# Nanobody edits against a YbaY family lipoprotein

A lone histidine, set on a strand among small hydrophobic side chains, distinguished this site on a YbaY family lipoprotein from Pseudonocardiales. The binder was a nanobody (VHH).

Target sequence, possibly a single domain: MRIEGEVHVIDVPGRPVSATAHIRLQDVSRADAVATTVAEVTLDDVRFPGHSPFDLPFLLEVDGARLDPRASYIVAVHVDMTGSGEVTVGDYVTVQSVPAPAPDSREPLHIPVRAVQ

Starting nanobody: QVQLVESGGGLVQSGDSLRLSCTASGRISSFLVMGWYRQAPGKRRELVADINFLGETNYADSVKGRFTISRDNTKDTVYLQMNSLKPEDTAVYYCNALHRPSFAFYWGKGTQVTVSS

Modelled complex:
Amino acid sequence: MRIEGEVHVIDVPGRPVSATAHIRLQDVSRADAVATTVAEVTLDDVRFPGHSPFDLPFLLEVDGARLDPRASYIVAVHVDMTGSGEVTVGDYVTVQSVPAPAPDSREPLHIPVRAVQ
Amino acid sequence: QVQLVESGGGLVQSGDSLRLSCTASGRISSFLVMGWYRQAPGKRRELVADINFLGETNYADSVKGRFTISRDNTKDTVYLQMNSLKPEDTAVYYCNALHRPSFAFYWGKGTQVTVSS
Repeated sequence: MRIEGEVHVIDVPGRPVSATAHIRLQDVSRADAVATTVAEVTLDDVRFPGHSPFDLPFLLEVDGARLDPRASYIVAVHVDMTGSGEVTVGDYVTVQSVPAPAPDSREPLHIPVRAVQ
Repeated sequence: QVQLVESGGGLVQSGDSLRLSCTASGRISSFLVMGWYRQAPGKRRELVADINFLGETNYADSVKGRFTISRDNTKDTVYLQMNSLKPEDTAVYYCNALHRPSFAFYWGKGTQVTVSS
């Protein structure tokens, strides 16, 4: 299964910076302390242009045999601006729930992210 | 650790209104996104509405103009006001939230909404 889309970054910093973008397919079928990530793409050295808006294309590939058709999946994004690995102030994060597409869908995802305050 | 408790579901007639509530066990400010999904028998769980930490809202096309999501930070509660209910709105409604510290999604147990013609 191939999930194509773009991360739409609103309120990009006023100067060029680099960051690491994490795009994760998460199984959200059951509540627990840690979501189960079933697939991830990490985009290293993402160069932000110093002006808004900025769109970051991505491709997330997942083995369809690893998916449960009864499960709920969503795509979540964390843009790590500090290298800490944790969500900190100034990072960009998913700001709405974006369901994973149907397995046969070719429709690209649009994932808006906003700065954590 | 995080718990989401839904209330307000029930059996109503077409054209009626219901208000769903989802109360979080922690501070609502700890969530990046909170919202509602629904699942009818034999169908996929679908997004209904969500609201983010900036107060921005997002709605499925099928509910725009009829449903309103809001939050009350003093009560750590998210509401879904459902007006002009139709039989096709019949489903189990689930509260959903993305927890900032753990970057993990949580679900409530769901509340049944049944709309008779």

All structures were computed, and each outcome came from comparing predicted interfaces, with nothing measured. Residues are numbered sequentially along each chain, not by an antibody scheme.

Initially, the binder's CDR1 and CDR2 lay against target V93, V95, Q96, S97, R114 and V116, while CDR3 reached target V28, I74, H78 and V87. Each step was made on the baseline, the best design so far, and compared with it. Edits were carried forward only where stated.

## Step 1: Position 100

R to H at position 100 was predicted to impair binding. The CDR3 arginine had rested against target V87 and V116, whereas the variant could not be placed with confidence. Histidine may have lacked the reach and flexibility to lie along these valines.

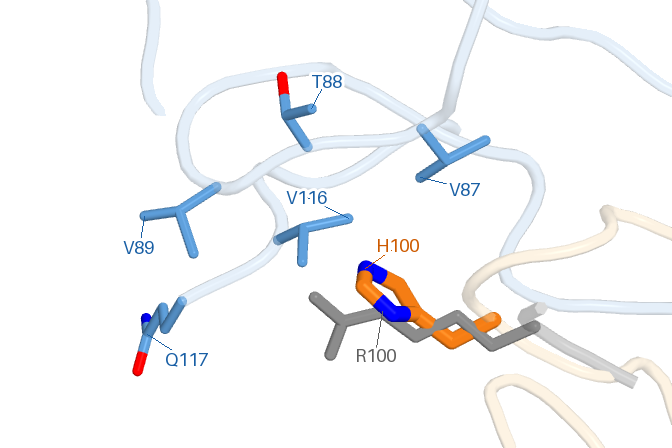
R to H at position 100, with the old side chain gray, the new one orange, and target residues including V87 and V116 blue. Each close-up shows one of several predicted models, with close polar atoms joined by dashes; a bond that most other predictions lack is treated as absent in the text.

## Step 2: Positions 32, 50, 102 and 105

Together, L to I at position 32, D to F at position 50, S to R at position 102 and F to Y at position 105 ranked far lower. Binder L32 had touched target V93, D50 had hydrogen-bonded to the target's S97 backbone, and F105 had covered target V28 and I74. Binder S102 had no steady partner. No reliable complex emerged, and no single edit could be blamed.

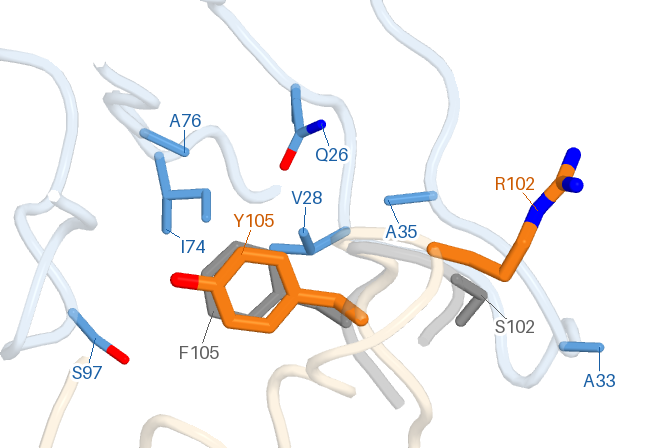
F to Y at position 105 and S to R at position 102, with target Q26, V28 and I74.

## Step 3: Position 105

F to L at position 105 left predicted affinity about level. The CDR3 leucine kept target V28 and lost I74, but met target A35 through packing and a backbone hydrogen bond. These changes may have offset each other. The baseline kept phenylalanine.

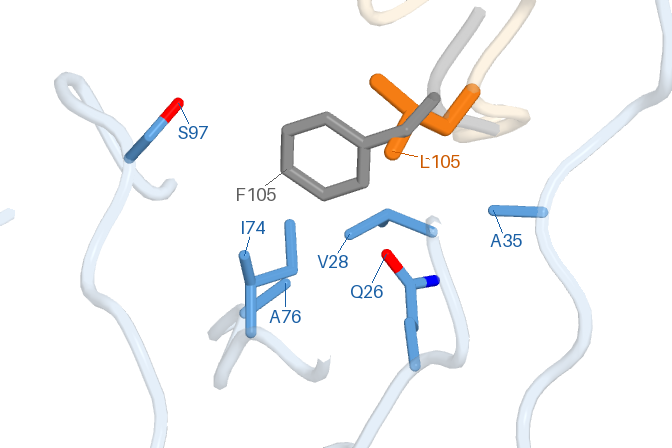
F to L at position 105, with target V28, A35 and I74.

## Step 4: Positions 32, 50, 98 and 100

L to I at position 32, D to N at position 50, L to I at position 98 and R to K at position 100 made a far poorer predicted binder. The original residues had met target V93, Q96 and S97, T94 (faintly), and V87 and V116, respectively. Although each edit was conservative, the combination had no dependable pose, leaving the cause unresolved.

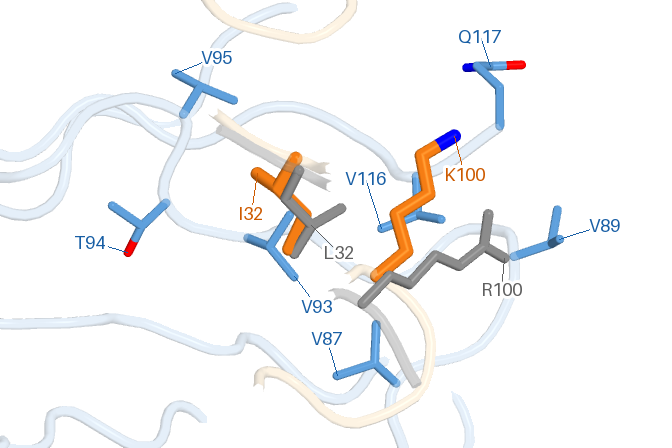
R to K at position 100 and L to I at position 32, with target V87, V93 and V116.

## Step 5: Position 33

With V to T at position 33, the modelled interaction got weaker. This CDR1 valine had sat against target V95 and Q96, and the variant's placement was uncertain. Threonine swaps a methyl for a hydroxyl at similar size, suggesting that the patch preferred a nonpolar partner.

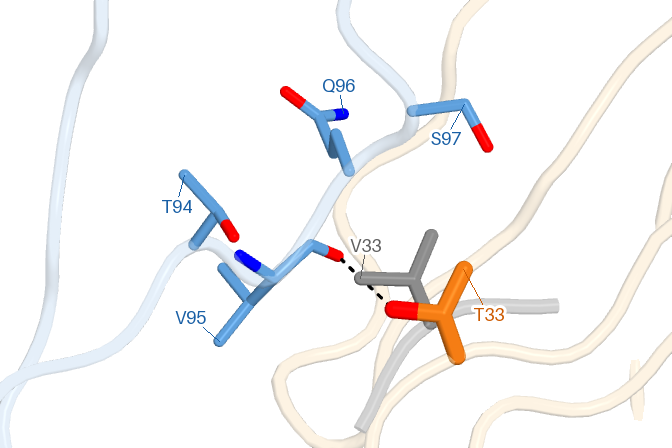
V to T at position 33, with target V95 and Q96.

## Step 6: Position 104

A to L at position 104 raised predicted affinity greatly and entered the baseline. Alanine had only grazed target V34, while the longer CDR3 leucine packed against it. Binder Y37 gained contact with target I74, and the backbones of binder F103 and F105 formed hydrogen bonds to target Q26, although binder R100 eased off target V116. The added hydrophobic contact may have helped seat the whole loop.

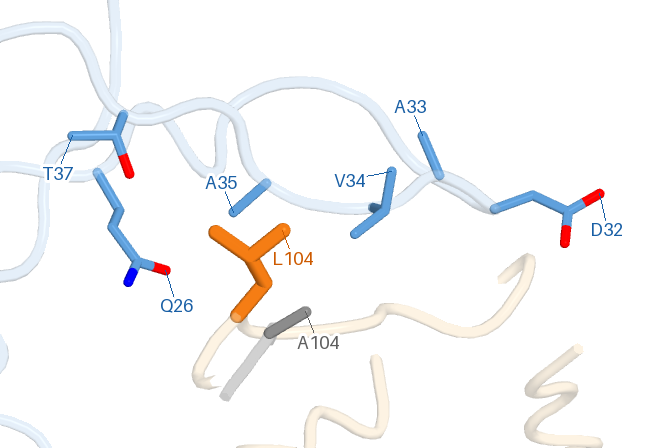
A to L at position 104, with target Q26 and V34.

## Step 7: Position 103

R in CDR3, through the edit F to R at position 103, ranked far lower. The ring had nestled among target A76, V77, H78, V87 and V93, and no trustworthy pose was found with arginine. Burying a charge in this largely nonpolar pocket was probably costly.

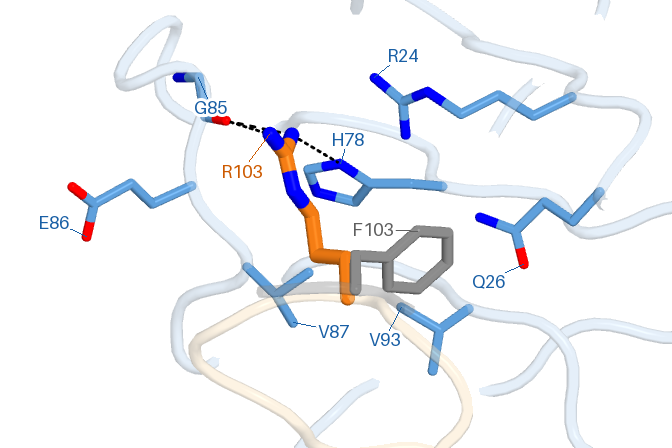
F to R at position 103, with target H78, V87 and V93.

## Step 8: Position 105

F to G at position 105 was predicted to impair binding severely. Phenylalanine had spanned target V28 and I74, its backbone bonding to target Q26 and A35. The variant could not be reliably positioned, plausibly because glycine removed the packing surface and loosened CDR3.

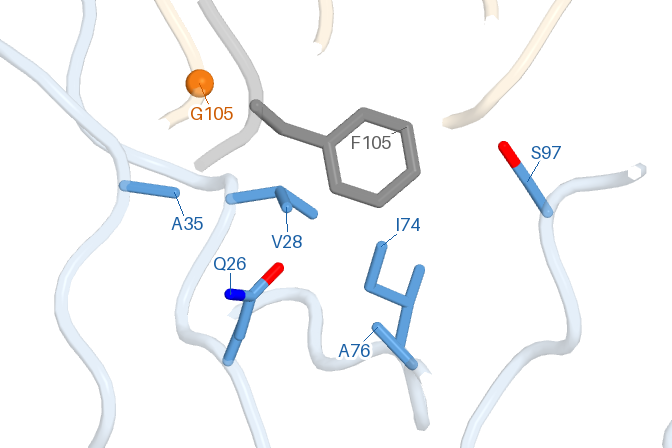
F to G at position 105, with target Q26, V28, A35 and I74.

## Step 9: Position 105

On this baseline, F to L at position 105 made the modelled interaction much weaker. Leucine packed and bonded with target A35 but reached neither V28 nor I74. Binder Y37 also left target I74, and new hydrogen bonds from framework Y37 and R45 apparently did not compensate. The same edit had been neutral in step 3, so its effect depended on the neighbouring residue at binder position 104.

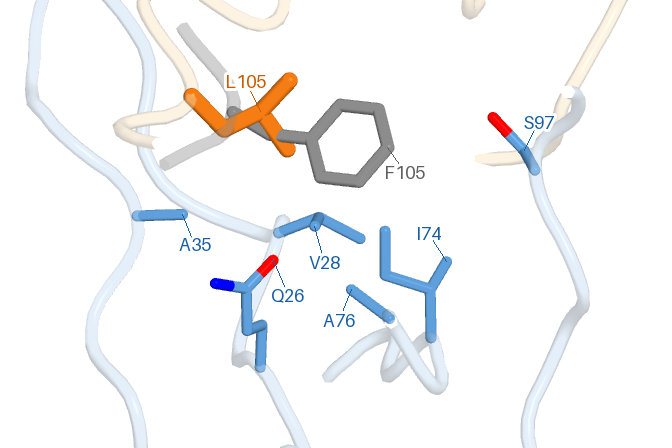
F to L at position 105, beside target Q26, V28, A35 and I74.

## Step 10: Position 105

F to Q at position 105 lowered predicted affinity. Glutamine hydrogen-bonded to target Q26 and held A35, but gave up V28 and I74, while binder F103 lost its own bond to target Q26. The glutamine's polar contact may explain why it cost less than leucine.

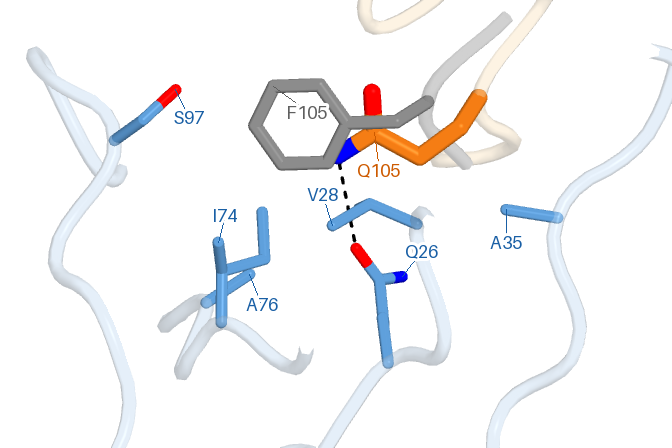
F to Q at position 105, with target Q26 and A35.

## Step 11: Position 100

R to L at position 100 gave a much poorer predicted binder, with no convincing pose. Arginine by now only skimmed target V87, T88, V89 and V116, so its contacts did not explain so large a loss.

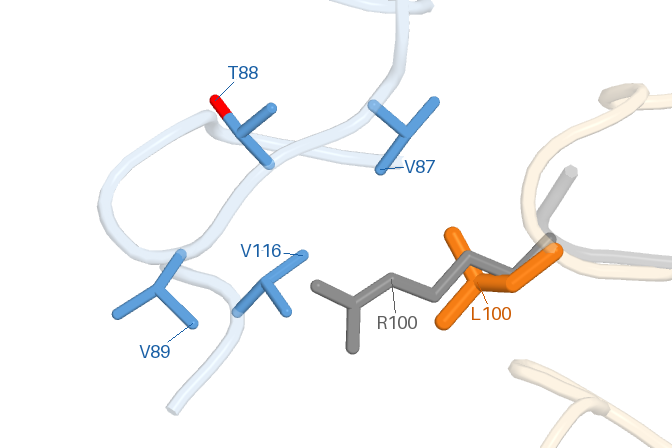
R to L at position 100, with target V87, T88, V89 and V116.

## Step 12: Position 100

R to K at position 100 ranked about even with the baseline and was not adopted. Lysine lay against target V87, which arginine had merely brushed. Set beside histidine and leucine, this suggested a preference for a long, flexible, positive side chain.

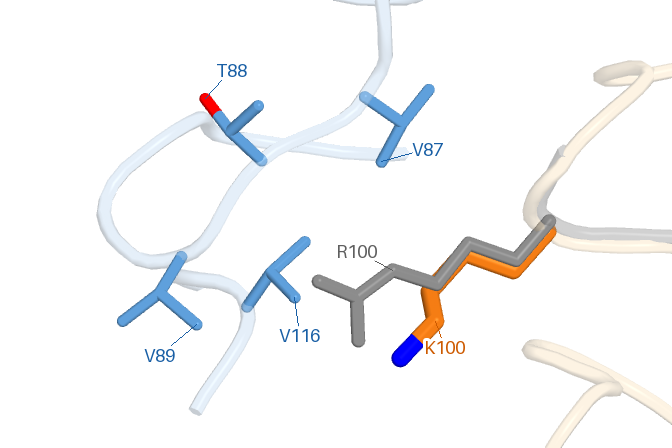
R to K at position 100, with target V87 and V116.

## Step 13: Positions 50, 54, 58 and 103

After D to N at position 50, L to P at position 54, N to Q at position 58 and F to W at position 103, predicted affinity fell steeply. Binder D50 and N58 had contacted target Q96, and binder L54 had met target R114. Proline might have distorted CDR2, or tryptophan crowded the pocket at target H78, but the edits were not separated and the pose was unreliable.

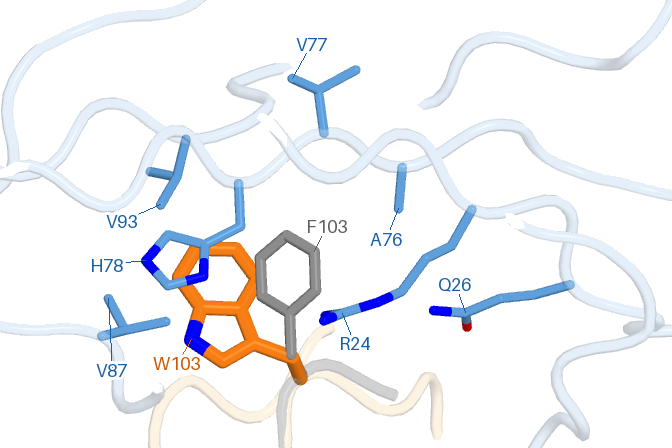
F to W at position 103, laid onto the baseline's pose, with target A76, H78 and V93.

## Step 14: Positions 50, 98, 105 and 106

D to S at position 50, L to T at position 98, F to L at position 105 and Y to W at position 106 ranked far lower, without a credible complex. The replaced residues had touched target Q96 and S97, T94 (lightly), V28 and I74, and V34, respectively. Leucine at 105 had been very damaging alone in step 9, so the other edits could not be judged.

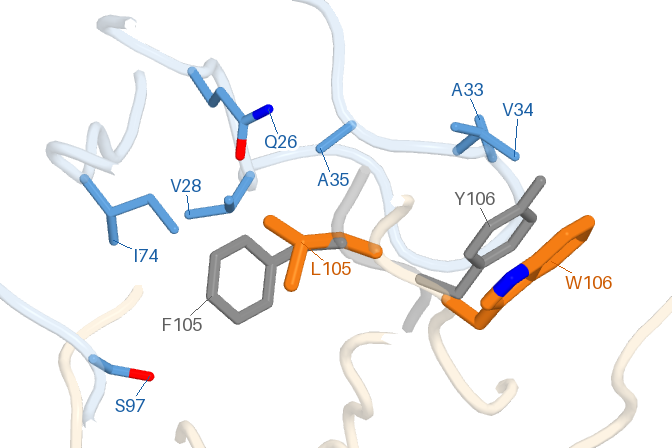
F to L at position 105 and Y to W at position 106, with target V28, V34 and I74.

## Step 15: Position 105

F to D at position 105 greatly weakened the modelled interaction and left the binder's placement in doubt. A short, charged side chain was presumably a poor substitute for a ring against hydrophobic target V28 and I74.

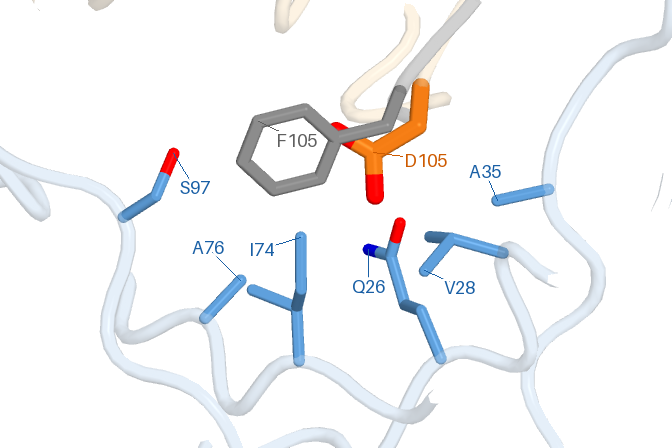
F to D at position 105, laid onto the baseline's pose, with target V28 and I74.

## Step 16: Position 53

F to V at position 53 was predicted to impair binding heavily. The CDR2 ring had bridged target V93 and V95 to A115 and V116. Valine, which gave no dependable structure, was probably too short to join those segments.

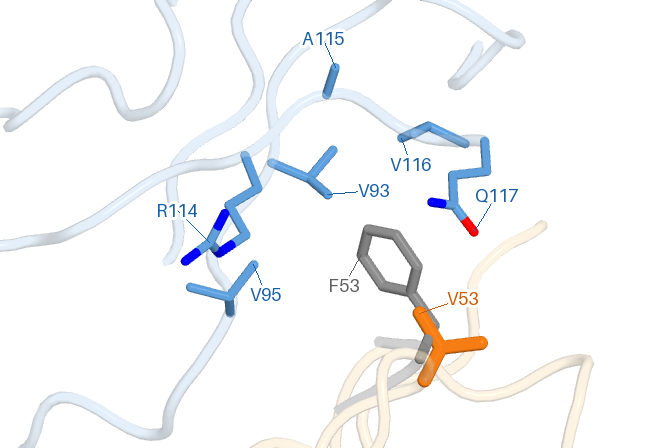
F to V at position 53, with target V93, V95, A115 and V116.

## Step 17: Positions 28, 30, 33 and 101

I to L at position 28, S to D at position 30, V to I at position 33 and P to A at position 101 made a better predicted binder, and all joined the baseline. Binder I33 kept valine's contacts with target V95 and Q96 and added T94. The other positions had no steady target contact before or after. The extra packing was a plausible contributor, but changes in loop shape or charge could also have mattered.

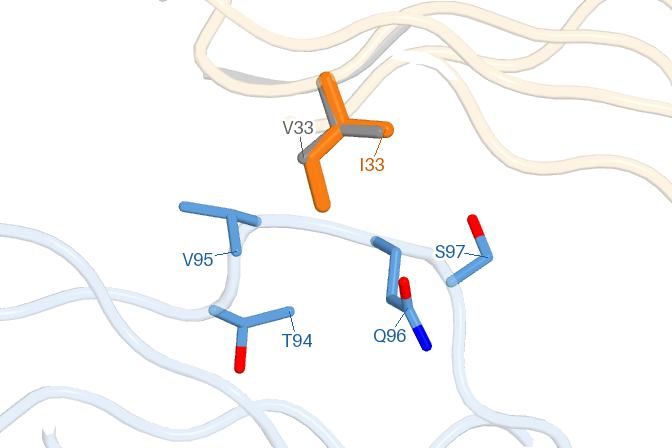
V to I at position 33, with target T94, V95 and Q96.

## Step 18: Position 33

With I to Y at position 33, predicted affinity fell. Tyrosine retained target V95 and Q96 but traded T94 for S97. Binder Y37 lost target I74, and binder R45 lost its hydrogen bonds to the target backbone at V28 and S29. The bulky ring may have nudged the framework aside.

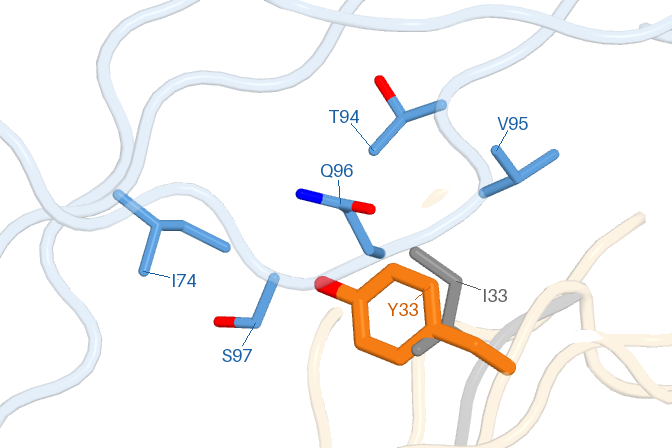
I to Y at position 33, with target T94, V95, Q96 and S97.

## Step 19: Position 105

F to G at position 105, repeated on the newer baseline, ranked far lower. The backbone bond to target A35 survived, but contacts with target Q26, V28 and I74 vanished. Binder Y37 also lost target I74, and binder F103 its bond to target Q26, suggesting that the ring had supported its neighbours too.

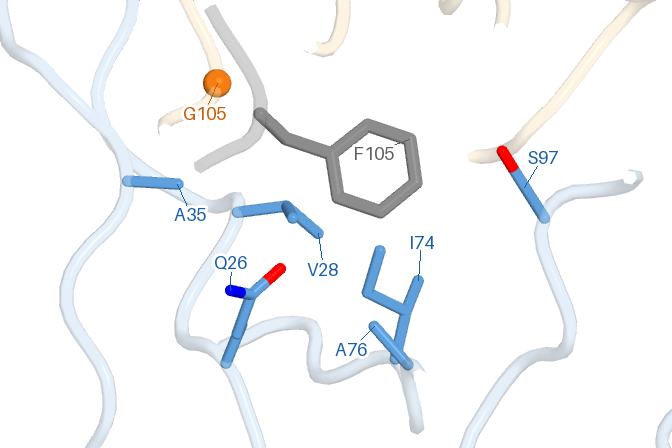
F to G at position 105, beside target Q26, V28, A35 and I74.

## The final design

The best design came from step 17 and ranked far higher than the start, with moderate confidence in its predicted interface. It carried L104 from step 6 along with L28, D30, I33 and A101.

Final nanobody: QVQLVESGGGLVQSGDSLRLSCTASGRLSDFLIMGWYRQAPGKRRELVADINFLGETNYADSVKGRFTISRDNTKDTVYLQMNSLKPEDTAVYYCNALHRASFLFYWGKGTQVTVSS

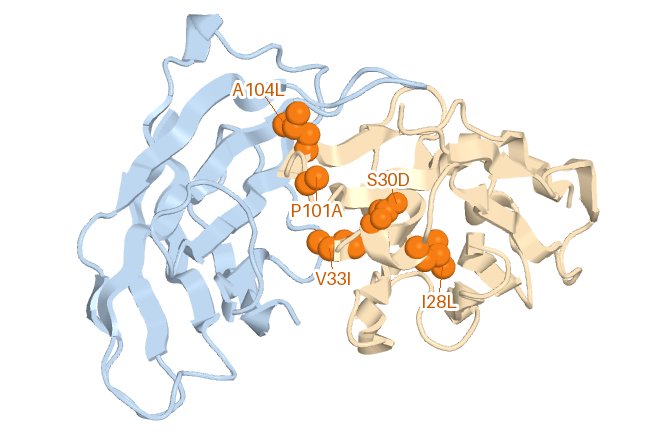
The whole final complex, with the target pale blue, the binder pale orange and side chains that differ from the start as orange spheres.

## What the target wanted

The predictions favored phenylalanines on the hydrophobic patches: binder F53 across target V93, V95, A115 and V116, binder F103 in the pocket at target H78, and binder F105 over target V28 and I74. Leucine at binder position 104, against target V34, gave the clearest gain. Binder position 33 suited a branched nonpolar residue, valine or isoleucine, and position 100 suited arginine or lysine.

Polar contacts accompanied this packing, including CDR3 backbone bonds to target Q26 and A35. Binder D50 bonded to target S97 and binder E56 formed a salt bridge with target R114, though neither was tested alone.

The predictions argued against shrinking the phenylalanines or replacing them with charges, against a hydroxyl-bearing or bulky residue at position 33, and against histidine or leucine at position 100. They also cautioned against assuming that a tolerated edit, such as leucine at 105, would stay harmless once its neighbour changed.